Scientist: Let's take the two chains first. The target is the small ribosomal subunit protein bS6 from Chloroflexota, possibly just one domain of it: MREYELTYIVRPDIDDEAVATVASRVEQTITANGGRVLKSTSWGKRRLAYPIRRYNEGTYILLRAEMADRAIREVERQLKLSEDVIRHLLVRVEEPEAAEAAVPPEPPAQPEAPAE
The binder is a nanobody of 117 residues, and this is the starting design: QVQLQESGGGLVEAGGSLRLSCLGSGLTLSNFFMGWFRQAPGKEREFVASISIINSFTNYADSVKGRFTISRDNAKNTVYLQMSSLKPEDTAVYYCAGIQGGTWSVWGQGTQVTVSS

In silico complex, binder last:
């Protein structure tokens, strides 16, 4: 059982109601497989550093959780099969400082158009 | 049948504040993503706000960001919508809802909010 940070990007063309459904499924998969969600935060819609498929932006959701191998496998499977999640990244947290770090864990941090 | 019961609606002046409550009856709300929707006469029901199983993930419609706050009190099995800086456009029936089985499938009966000029 270790602490992980999951970042996943939801396609921008679904409404807020559907975003909540996606987030609910991720959290439920973690808890159903013996994990514990510590924090979940939305960074909102952001422009992507490069297009993914046809999308130039996406809704970033950051989540911290304690998971063992089963929960990790099921979350990865869910995210790979989801039609609404266009990208995800799961990173093991090596030290508690990652949880307290005020500096964002670095999604592409350009909430404005990257055309500058 | 009715597992969510809204309260706290009423008549309020523009610029005023109001707090809606959603009580779970036979349903433990701490296990679910919860949310608020609203429907004005002749319009489609629209999303207002949602809150995750843990209180740190909240999501708001653009039309209410900065004015409305969703929260929950799991000890009281209750979800709240604090509404501030109310506008006549906020006049609607407000519904509490929960995600069950991966969809918004649990609904209250609604509470009327009327914002006068």

Scientist: Where does it sit?

Colleague: Against one helix and the neighbouring strands of the target. The helix offers Asp16, Glu17, Val19, Ala20, Thr21, Ala23, Ser24, Glu27 and Gln28; the strands offer Val37, Lys39, Ser40, Thr41, Ser42 and Ile61. Numbering simply runs along each chain. On the binder, Phe57 in CDR2 is the centrepiece. It covers Ala23, Ser40, Thr41, Ser42 and Ile61, and its backbone hydrogen-bonds with that of Ser40. Nearby, Ile54 lies on Val37 and Lys39, Ser56 bonds to Ser40's backbone, and Asn59 rests on Asp16. Phe33 in CDR1 meets Ala23, Ser24 and Glu27. In CDR3, Ile99 touches Ser24 and Trp104 touches Glu17. Framework residues Phe37 and Phe47 also lean on Glu17, Phe47 reaching Asp16 too.

Scientist: How are the edits judged?

Colleague: By computation alone: the structures are models, and each effect is read from interface scores, with no experiment behind it. Every step edits the baseline, meaning the best design so far.

Scientist: The first step combines S56N and N59D in CDR2 with T103Y in CDR3. What happens?

Colleague: Together they are expected to make a much weaker binder, so the baseline stays. Ser56 had its bond to Ser40's backbone and Asn59 its contact with Asp16, while Thr103 had no steady contact. None of the replacements can be placed reliably. One likely problem is charge: Asp59 would put a negative group near the target's negative Asp16.

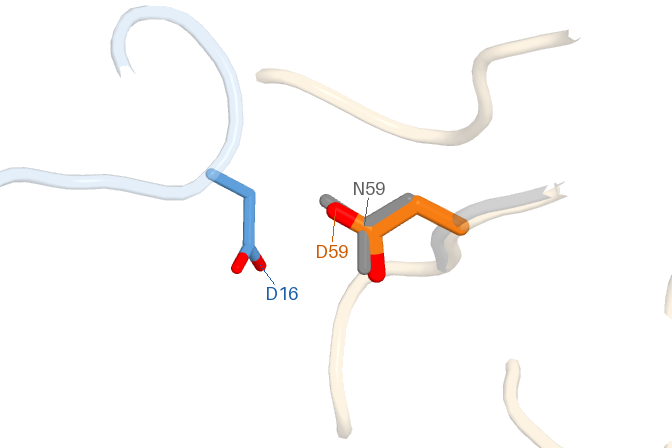
N59D laid onto the earlier design's pose, with the old side chain in gray, the new one in orange and the target's Asp16 in blue. These views use one predicted model apiece and draw its polar contacts as dashes; the description keeps to bonds found in a majority of the models.

Scientist: Next, I54Q and F57L in CDR2, with W104L in CDR3.

Colleague: This is predicted to diminish binding severely, and the edits are dropped. Ile54 covered Val37 and Lys39, Phe57 its broad patch around Ser40 to Ser42, and Trp104 Glu17. The model settles on no dependable position for the new side chains. Leucine is smaller than either aromatic residue it replaces, so lost coverage is a plausible cause, though the three edits can't be separated.

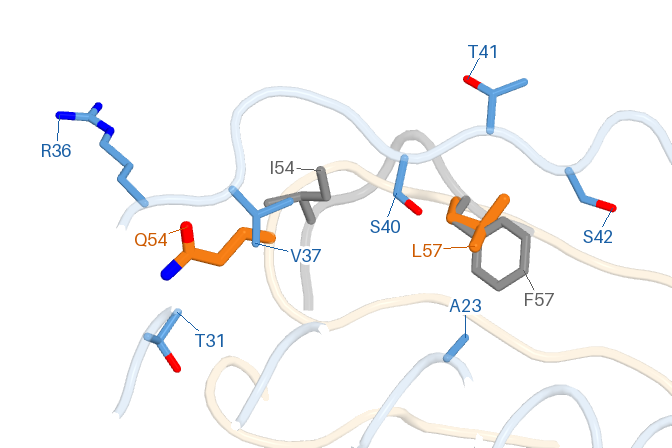
F57L and I54Q, drawn with target residues including Ala23, Val37, Ser40, Thr41 and Ser42.

Scientist: Now F33S in CDR1 and F57Y in CDR2.

Colleague: The pair is expected to hurt, though less drastically, and the baseline holds. Phe33 touched Ala23, Ser24 and Glu27; Phe57 spanned the helix and strands. The model is unsure where Ser33 and Tyr57 go. Tyrosine keeps the ring but adds a polar hydroxyl, which may sit poorly where Phe57 was. The step doesn't show which edit matters more.

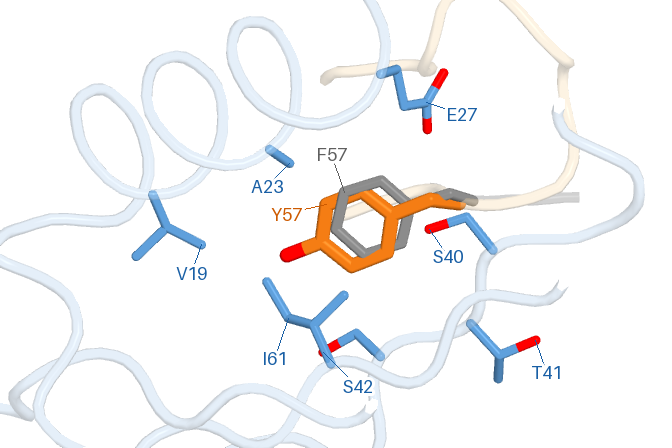
F57Y laid onto the earlier design's pose, beside target residues including Ala23, Ser40, Thr41, Ser42 and Ile61.

Scientist: The next step stays within CDR2: I53Y, F57H and N59K.

Colleague: A weaker binder is expected, so nothing carries over. Ile53 only grazed Glu27, whereas Phe57 and Asn59 made real contacts, the latter with Asp16. No new side chain gets a trustworthy placement. Lys59 has the opposite charge to Asp16, so charge at that position doesn't explain the loss. Histidine's smaller, more polar ring at 57 is a possible reason.

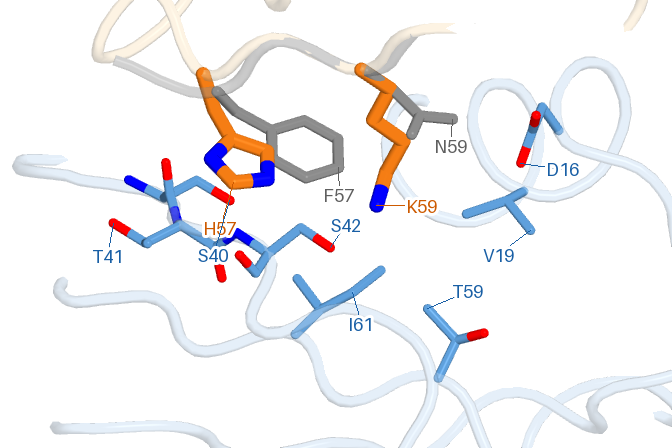
F57H and N59K laid onto the earlier design's pose, with target residues including Asp16, Ser40, Thr41, Ser42 and Ile61.

Scientist: And F57T with W104R?

Colleague: Binding is predicted to drop a great deal; the baseline is unchanged. Phe57's patch and Trp104's contact with Glu17 are both at stake, and neither replacement settles into a clear position. Threonine is much smaller than phenylalanine and probably covers less of the surface. Arg104 could in principle attract Glu17, but any such benefit doesn't rescue the pair.

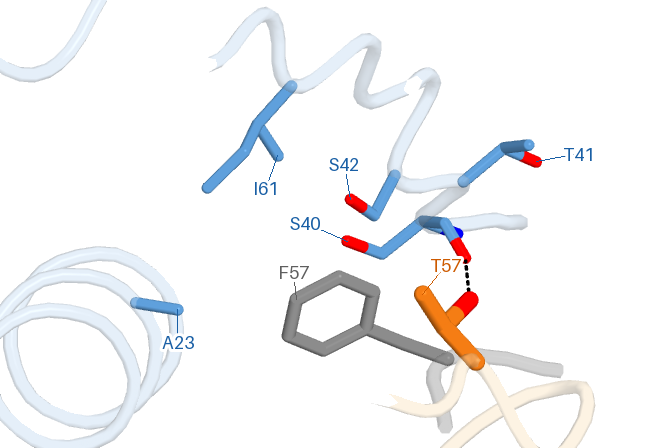
F57T, shown with the target's Ala23, Ser40, Thr41, Ser42 and Ile61.

Scientist: Turning to CDR3: I99Y and G102S.

Colleague: These are expected to hurt badly, and both are set aside. Ile99 rested on Ser24, while Gly102 made only marginal contact with Thr21 and Arg25. Neither new residue is positioned with any certainty. Both are bulkier than what they replace, so crowding against the helix is a reasonable guess.

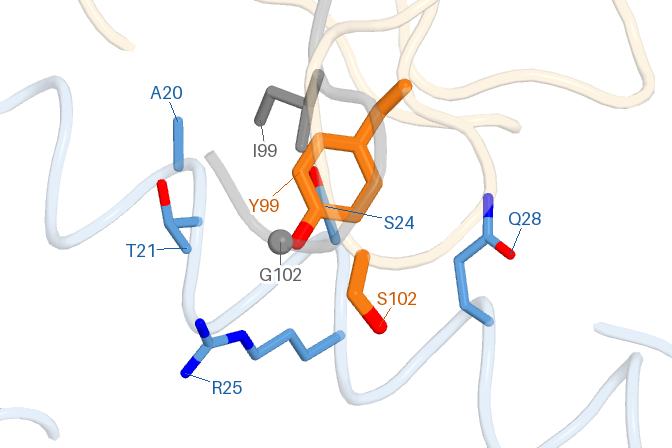
I99Y and G102S, beside the target's Ala20, Thr21, Ser24, Arg25 and Gln28.

Scientist: Then F33D, I54L and T103K, one in each CDR.

Colleague: A far weaker binder is predicted, leaving the baseline as it was. Phe33 packed against Ala23, Ser24 and Glu27, and Ile54 against Val37 and Lys39; Thr103 had no lasting contact. The new side chains all lack a reliable pose. Asp33 would bring negative charge towards Glu27, which is also negative, so repulsion may contribute.

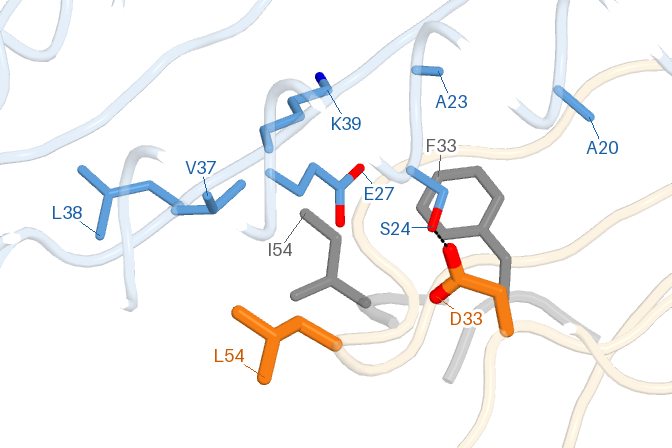
F33D and I54L, with target residues including Ala23, Ser24, Glu27, Val37 and Lys39.

Scientist: Next come two neighbours in CDR2, I53Q and I54S.

Colleague: Together they are predicted to boost binding, so both carry forward and Gln53 and Ser54 join the baseline. Gln53 still makes light contact, now with Gln28 as well as Glu27. Ser54 gives up Ile54's packing on Val37 and Lys39 for slight touches on Glu27, Val37 and Ser40. Elsewhere, Ile99 gains Thr21. Polar side chains may suit the polar residues here better than two isoleucines, but the contacts are modest and the credit is shared.

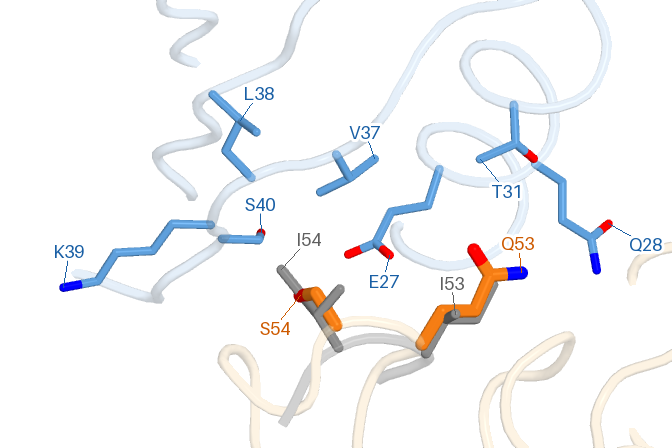
I54S and I53Q, shown with target residues including Glu27, Gln28, Val37, Lys39 and Ser40.

Scientist: On that new baseline, S56T and F57R.

Colleague: Much weaker binding is expected, and the edits go no further. Ser56 now touches Lys39 as well as bonding to Ser40's backbone, and Phe57 keeps its wide patch. With the edits, neither position is modelled with confidence. Arginine swaps a greasy ring for a long charged chain, a poor match for the largely uncharged surface Phe57 covers.

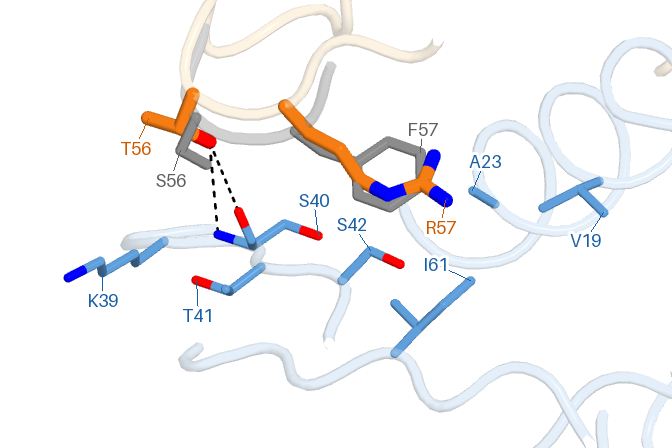
F57R and S56T, with target residues including Ala23, Lys39, Ser40, Thr41, Ser42 and Ile61.

Scientist: Three at once: F33H, F57Q and W104H.

Colleague: The trio is predicted to diminish binding heavily, so the baseline stands. It alters the contacts with Ala23, Ser24 and Glu27 at 33, the central patch at 57, and those with Glu17 and Ala20 at 104. None of the three replacements has a clear resting place. Glutamine is polar and has no ring, so it probably can't stand in for Phe57, but the step doesn't isolate it.

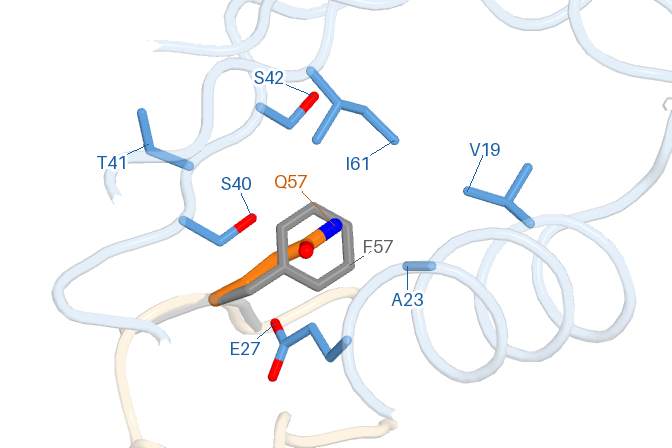
F57Q laid onto the earlier design's pose, with target residues including Ala23, Ser40, Thr41, Ser42 and Ile61.

Scientist: A related set: F33Q, F57Y and W104H.

Colleague: Again, a far weaker binder is expected, and none of it is kept. The same three sets of contacts are in play, and the model can't fix the new side chains in place. Tyr57 retains an aromatic ring, so a ring at 57 isn't enough to save this combination. His104 is smaller and more polar than tryptophan, which may cost coverage of Glu17 and Ala20.

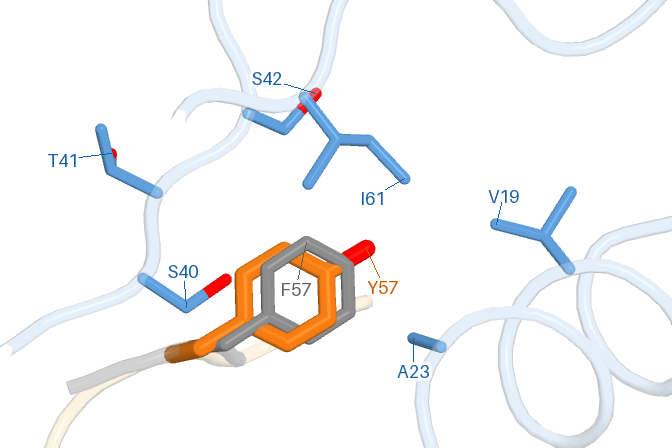
F57Y laid onto the earlier design's pose, beside target residues including Ala23, Ser40, Thr41, Ser42 and Ile61.

Scientist: What about S54G with F57I?

Colleague: That is expected to hurt a lot; the baseline keeps Ser54 and Phe57. Ser54 only brushed Glu27, Val37 and Ser40, while Phe57 held the larger surface. Both new residues are left without a dependable pose. Isoleucine is greasy but lacks the flat ring, which hints that hydrophobic character alone doesn't replace phenylalanine.

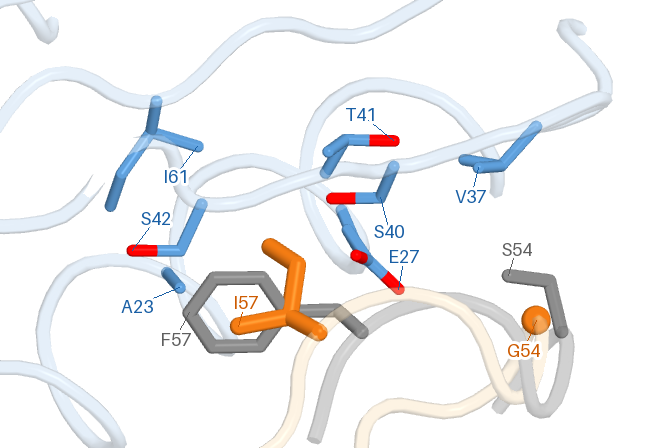
F57I and S54G, with target residues including Ala23, Glu27, Val37, Ser40 and Ile61.

Scientist: Now F33W and Q53R.

Colleague: Binding is predicted to weaken, so both are left out, even though this time the pose is clear. Trp33 keeps Ala23, Ser24 and Glu27, adds Ala20 and hydrogen-bonds to Glu27. Arg53 makes only slight contact with Gln28 and Thr31. Meanwhile, Phe57 loses its backbone bond with Ser40. Tryptophan's extra bulk may disturb its surroundings, but the contacts, some gained and one lost, don't settle the matter.

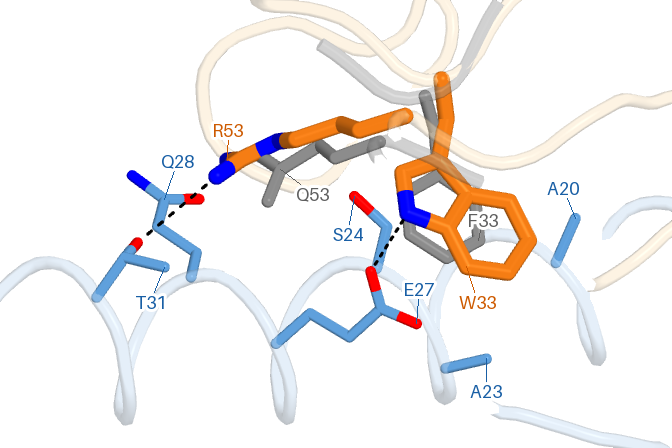
F33W and Q53R, with the target's Ala20, Ala23, Ser24, Glu27, Gln28 and Thr31.

Scientist: F57T returns, this time with G102T.

Colleague: A large loss of binding is expected, and the baseline doesn't move. Phe57 had its full patch, and Gly102 lightly touched Thr21 and Gln28. Neither threonine is placed convincingly. The likely reason at 57 is again size: threonine is too small to cover what phenylalanine does.

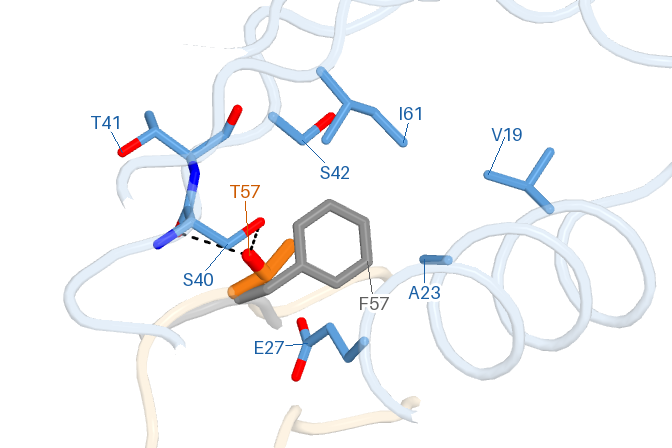
F57T, shown with target residues including Ala23, Ser40, Thr41, Ser42 and Ile61.

Scientist: Next, F33I, S56F and F57L.

Colleague: This combination is predicted to be a much weaker binder and is discarded. It replaces Phe33's helix contacts, Ser56's contact with Lys39 and bond to Ser40's backbone, and Phe57's patch. The modelled positions of all three newcomers are unreliable. Phe56 can't make the side-chain hydrogen bond that serine made, which may be part of the cost.

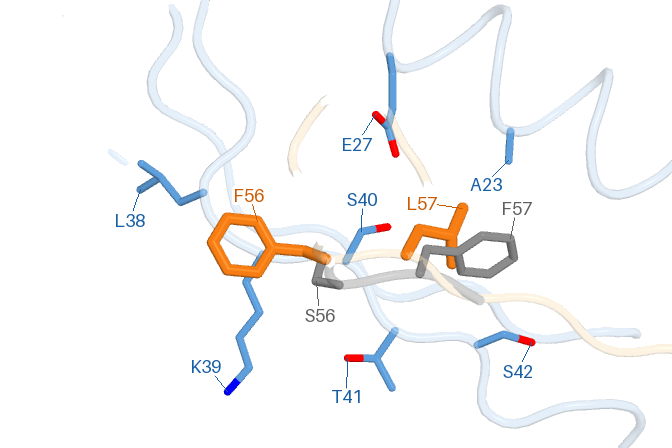
F57L and S56F, with target residues including Ala23, Lys39, Ser40, Thr41 and Ser42.

Scientist: S54M and W104N?

Colleague: They are expected to hurt severely, so Ser54 and Trp104 remain. Ser54 had light contacts with Glu27, Val37 and Ser40; Trp104 lay on Glu17 and Ala20. The model offers no firm location for either replacement. Asparagine is small and polar beside tryptophan, so it probably leaves part of that helix surface uncovered.

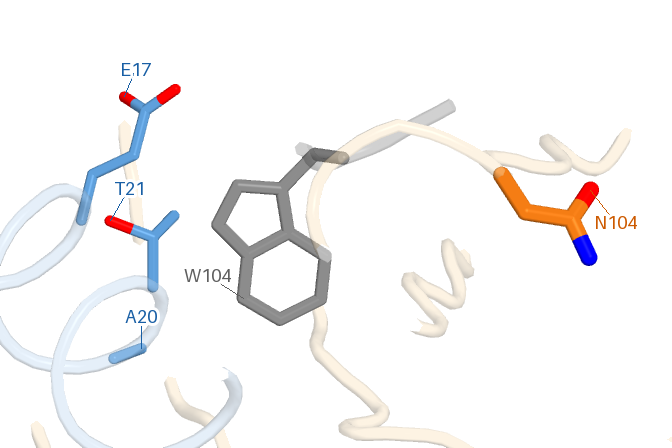
W104N laid onto the earlier design's pose, with the target's Glu17, Ala20 and Thr21.

Scientist: F33W again, now with S52A and G102R.

Colleague: A weaker binder is predicted, and the baseline is kept. Trp33 holds the same three residues as Phe33, and Ala52 grazes Glu27 just as Ser52 did. Arg102, however, lies against the target's Arg25, and two positive charges there should repel. Phe57 also loses Ala23, Ile61 and its backbone bond with Ser40.

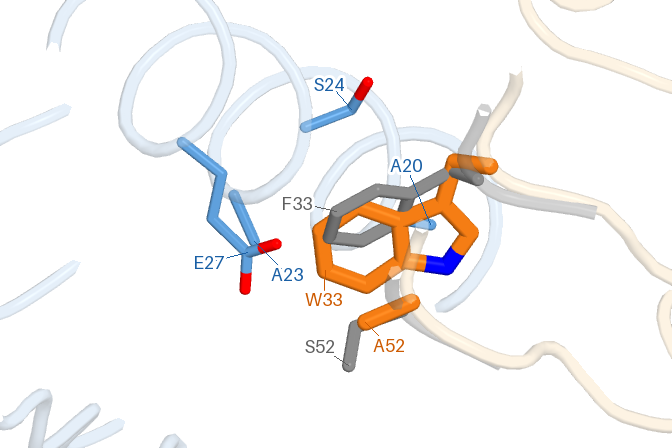
F33W and S52A, beside the target's Ala20, Ala23, Ser24 and Glu27.

Scientist: And F33T, N59Q and T103R?

Colleague: This set is predicted to boost binding by a wide margin, and all three edits enter the baseline. Thr33 drops Ala23 and Glu27 but packs against Ser24 and hydrogen-bonds to it. Gln59 bonds to Asp16's backbone and packs on Val19, replacing Asn59's contact with Asp16. Arg103 has no steady contact. Ser52 and Ser54 both gain hydrogen bonds to Glu27, Ser54 through its backbone as well as its side chain. The smaller threonine may leave Glu27 more open to these serines, but the edits aren't tested apart.

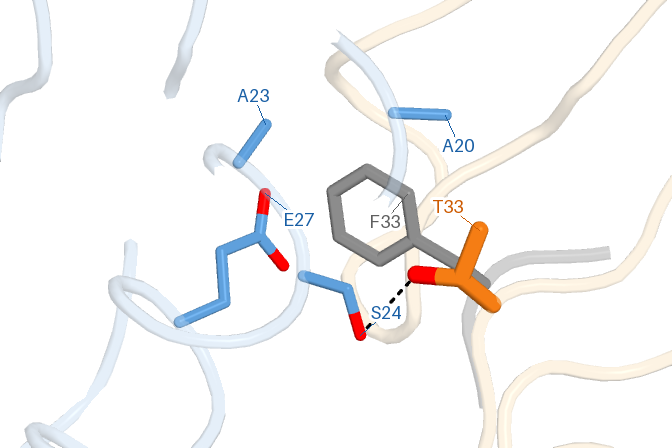
F33T, with the target's Ala20, Ala23, Ser24 and Glu27.

Scientist: So which design finishes best?

Colleague: This last one, predicted to be a far stronger binder than the start. It carries F33T, I53Q, I54S, N59Q and T103R: QVQLQESGGGLVEAGGSLRLSCLGSGLTLSNFTMGWFRQAPGKEREFVASISQSNSFTQYADSVKGRFTISRDNAKNTVYLQMSSLKPEDTAVYYCAGIQGGRWSVWGQGTQVTVSS

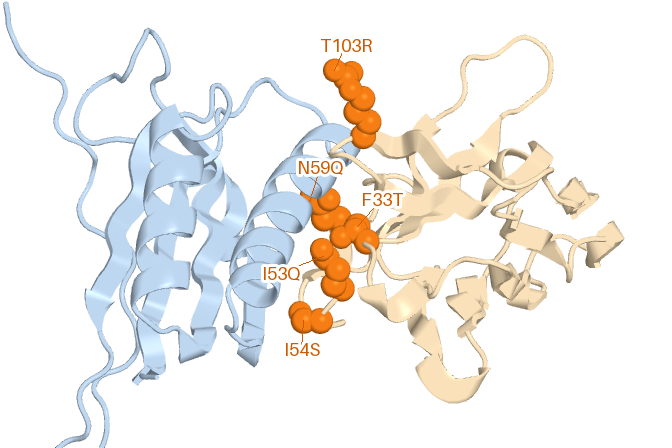
The whole final complex, with the target in pale blue, the binder in pale orange and the side chains that differ from the start as orange spheres.

Scientist: What does this target want from a binder?

Colleague: The predictions favor a greasy core with polar contacts around it. Phe57 is the core, over Ala23, Ser40, Thr41, Ser42 and Ile61. Tyrosine, histidine, leucine, isoleucine, threonine, glutamine and arginine all lose there, though always alongside other edits. Its backbone bond to Ser40 looks less essential, since the final model doesn't list it. Trp104 is also worth keeping, over Glu17 and Ala20, with the same caveat. Phe37 and Phe47 support that end but are never edited.

Scientist: And the polar positions?

Colleague: Small or hydrogen-bonding side chains are favored: threonine at 33 for Ser24, serine at 52 and 54 for Glu27, glutamine at 53 for Ser24's backbone, serine at 56 for Ser40's backbone, and glutamine at 59 for Asp16's backbone. These win as groups, so no single one has proven credit. Arg103 may be only a passenger.

Scientist: What should be avoided?

Colleague: Matching charges face to face: a negative residue at 59 near Asp16 or at 33 near Glu27, or a positive one at 102 near Arg25. Bulk is also a risk: tryptophan at 33 loses twice despite good contacts, and larger residues in place of Ile99 or Gly102 fare badly, always in company. More contact at one position doesn't guarantee a better predicted binder if the rest of the interface pays for it.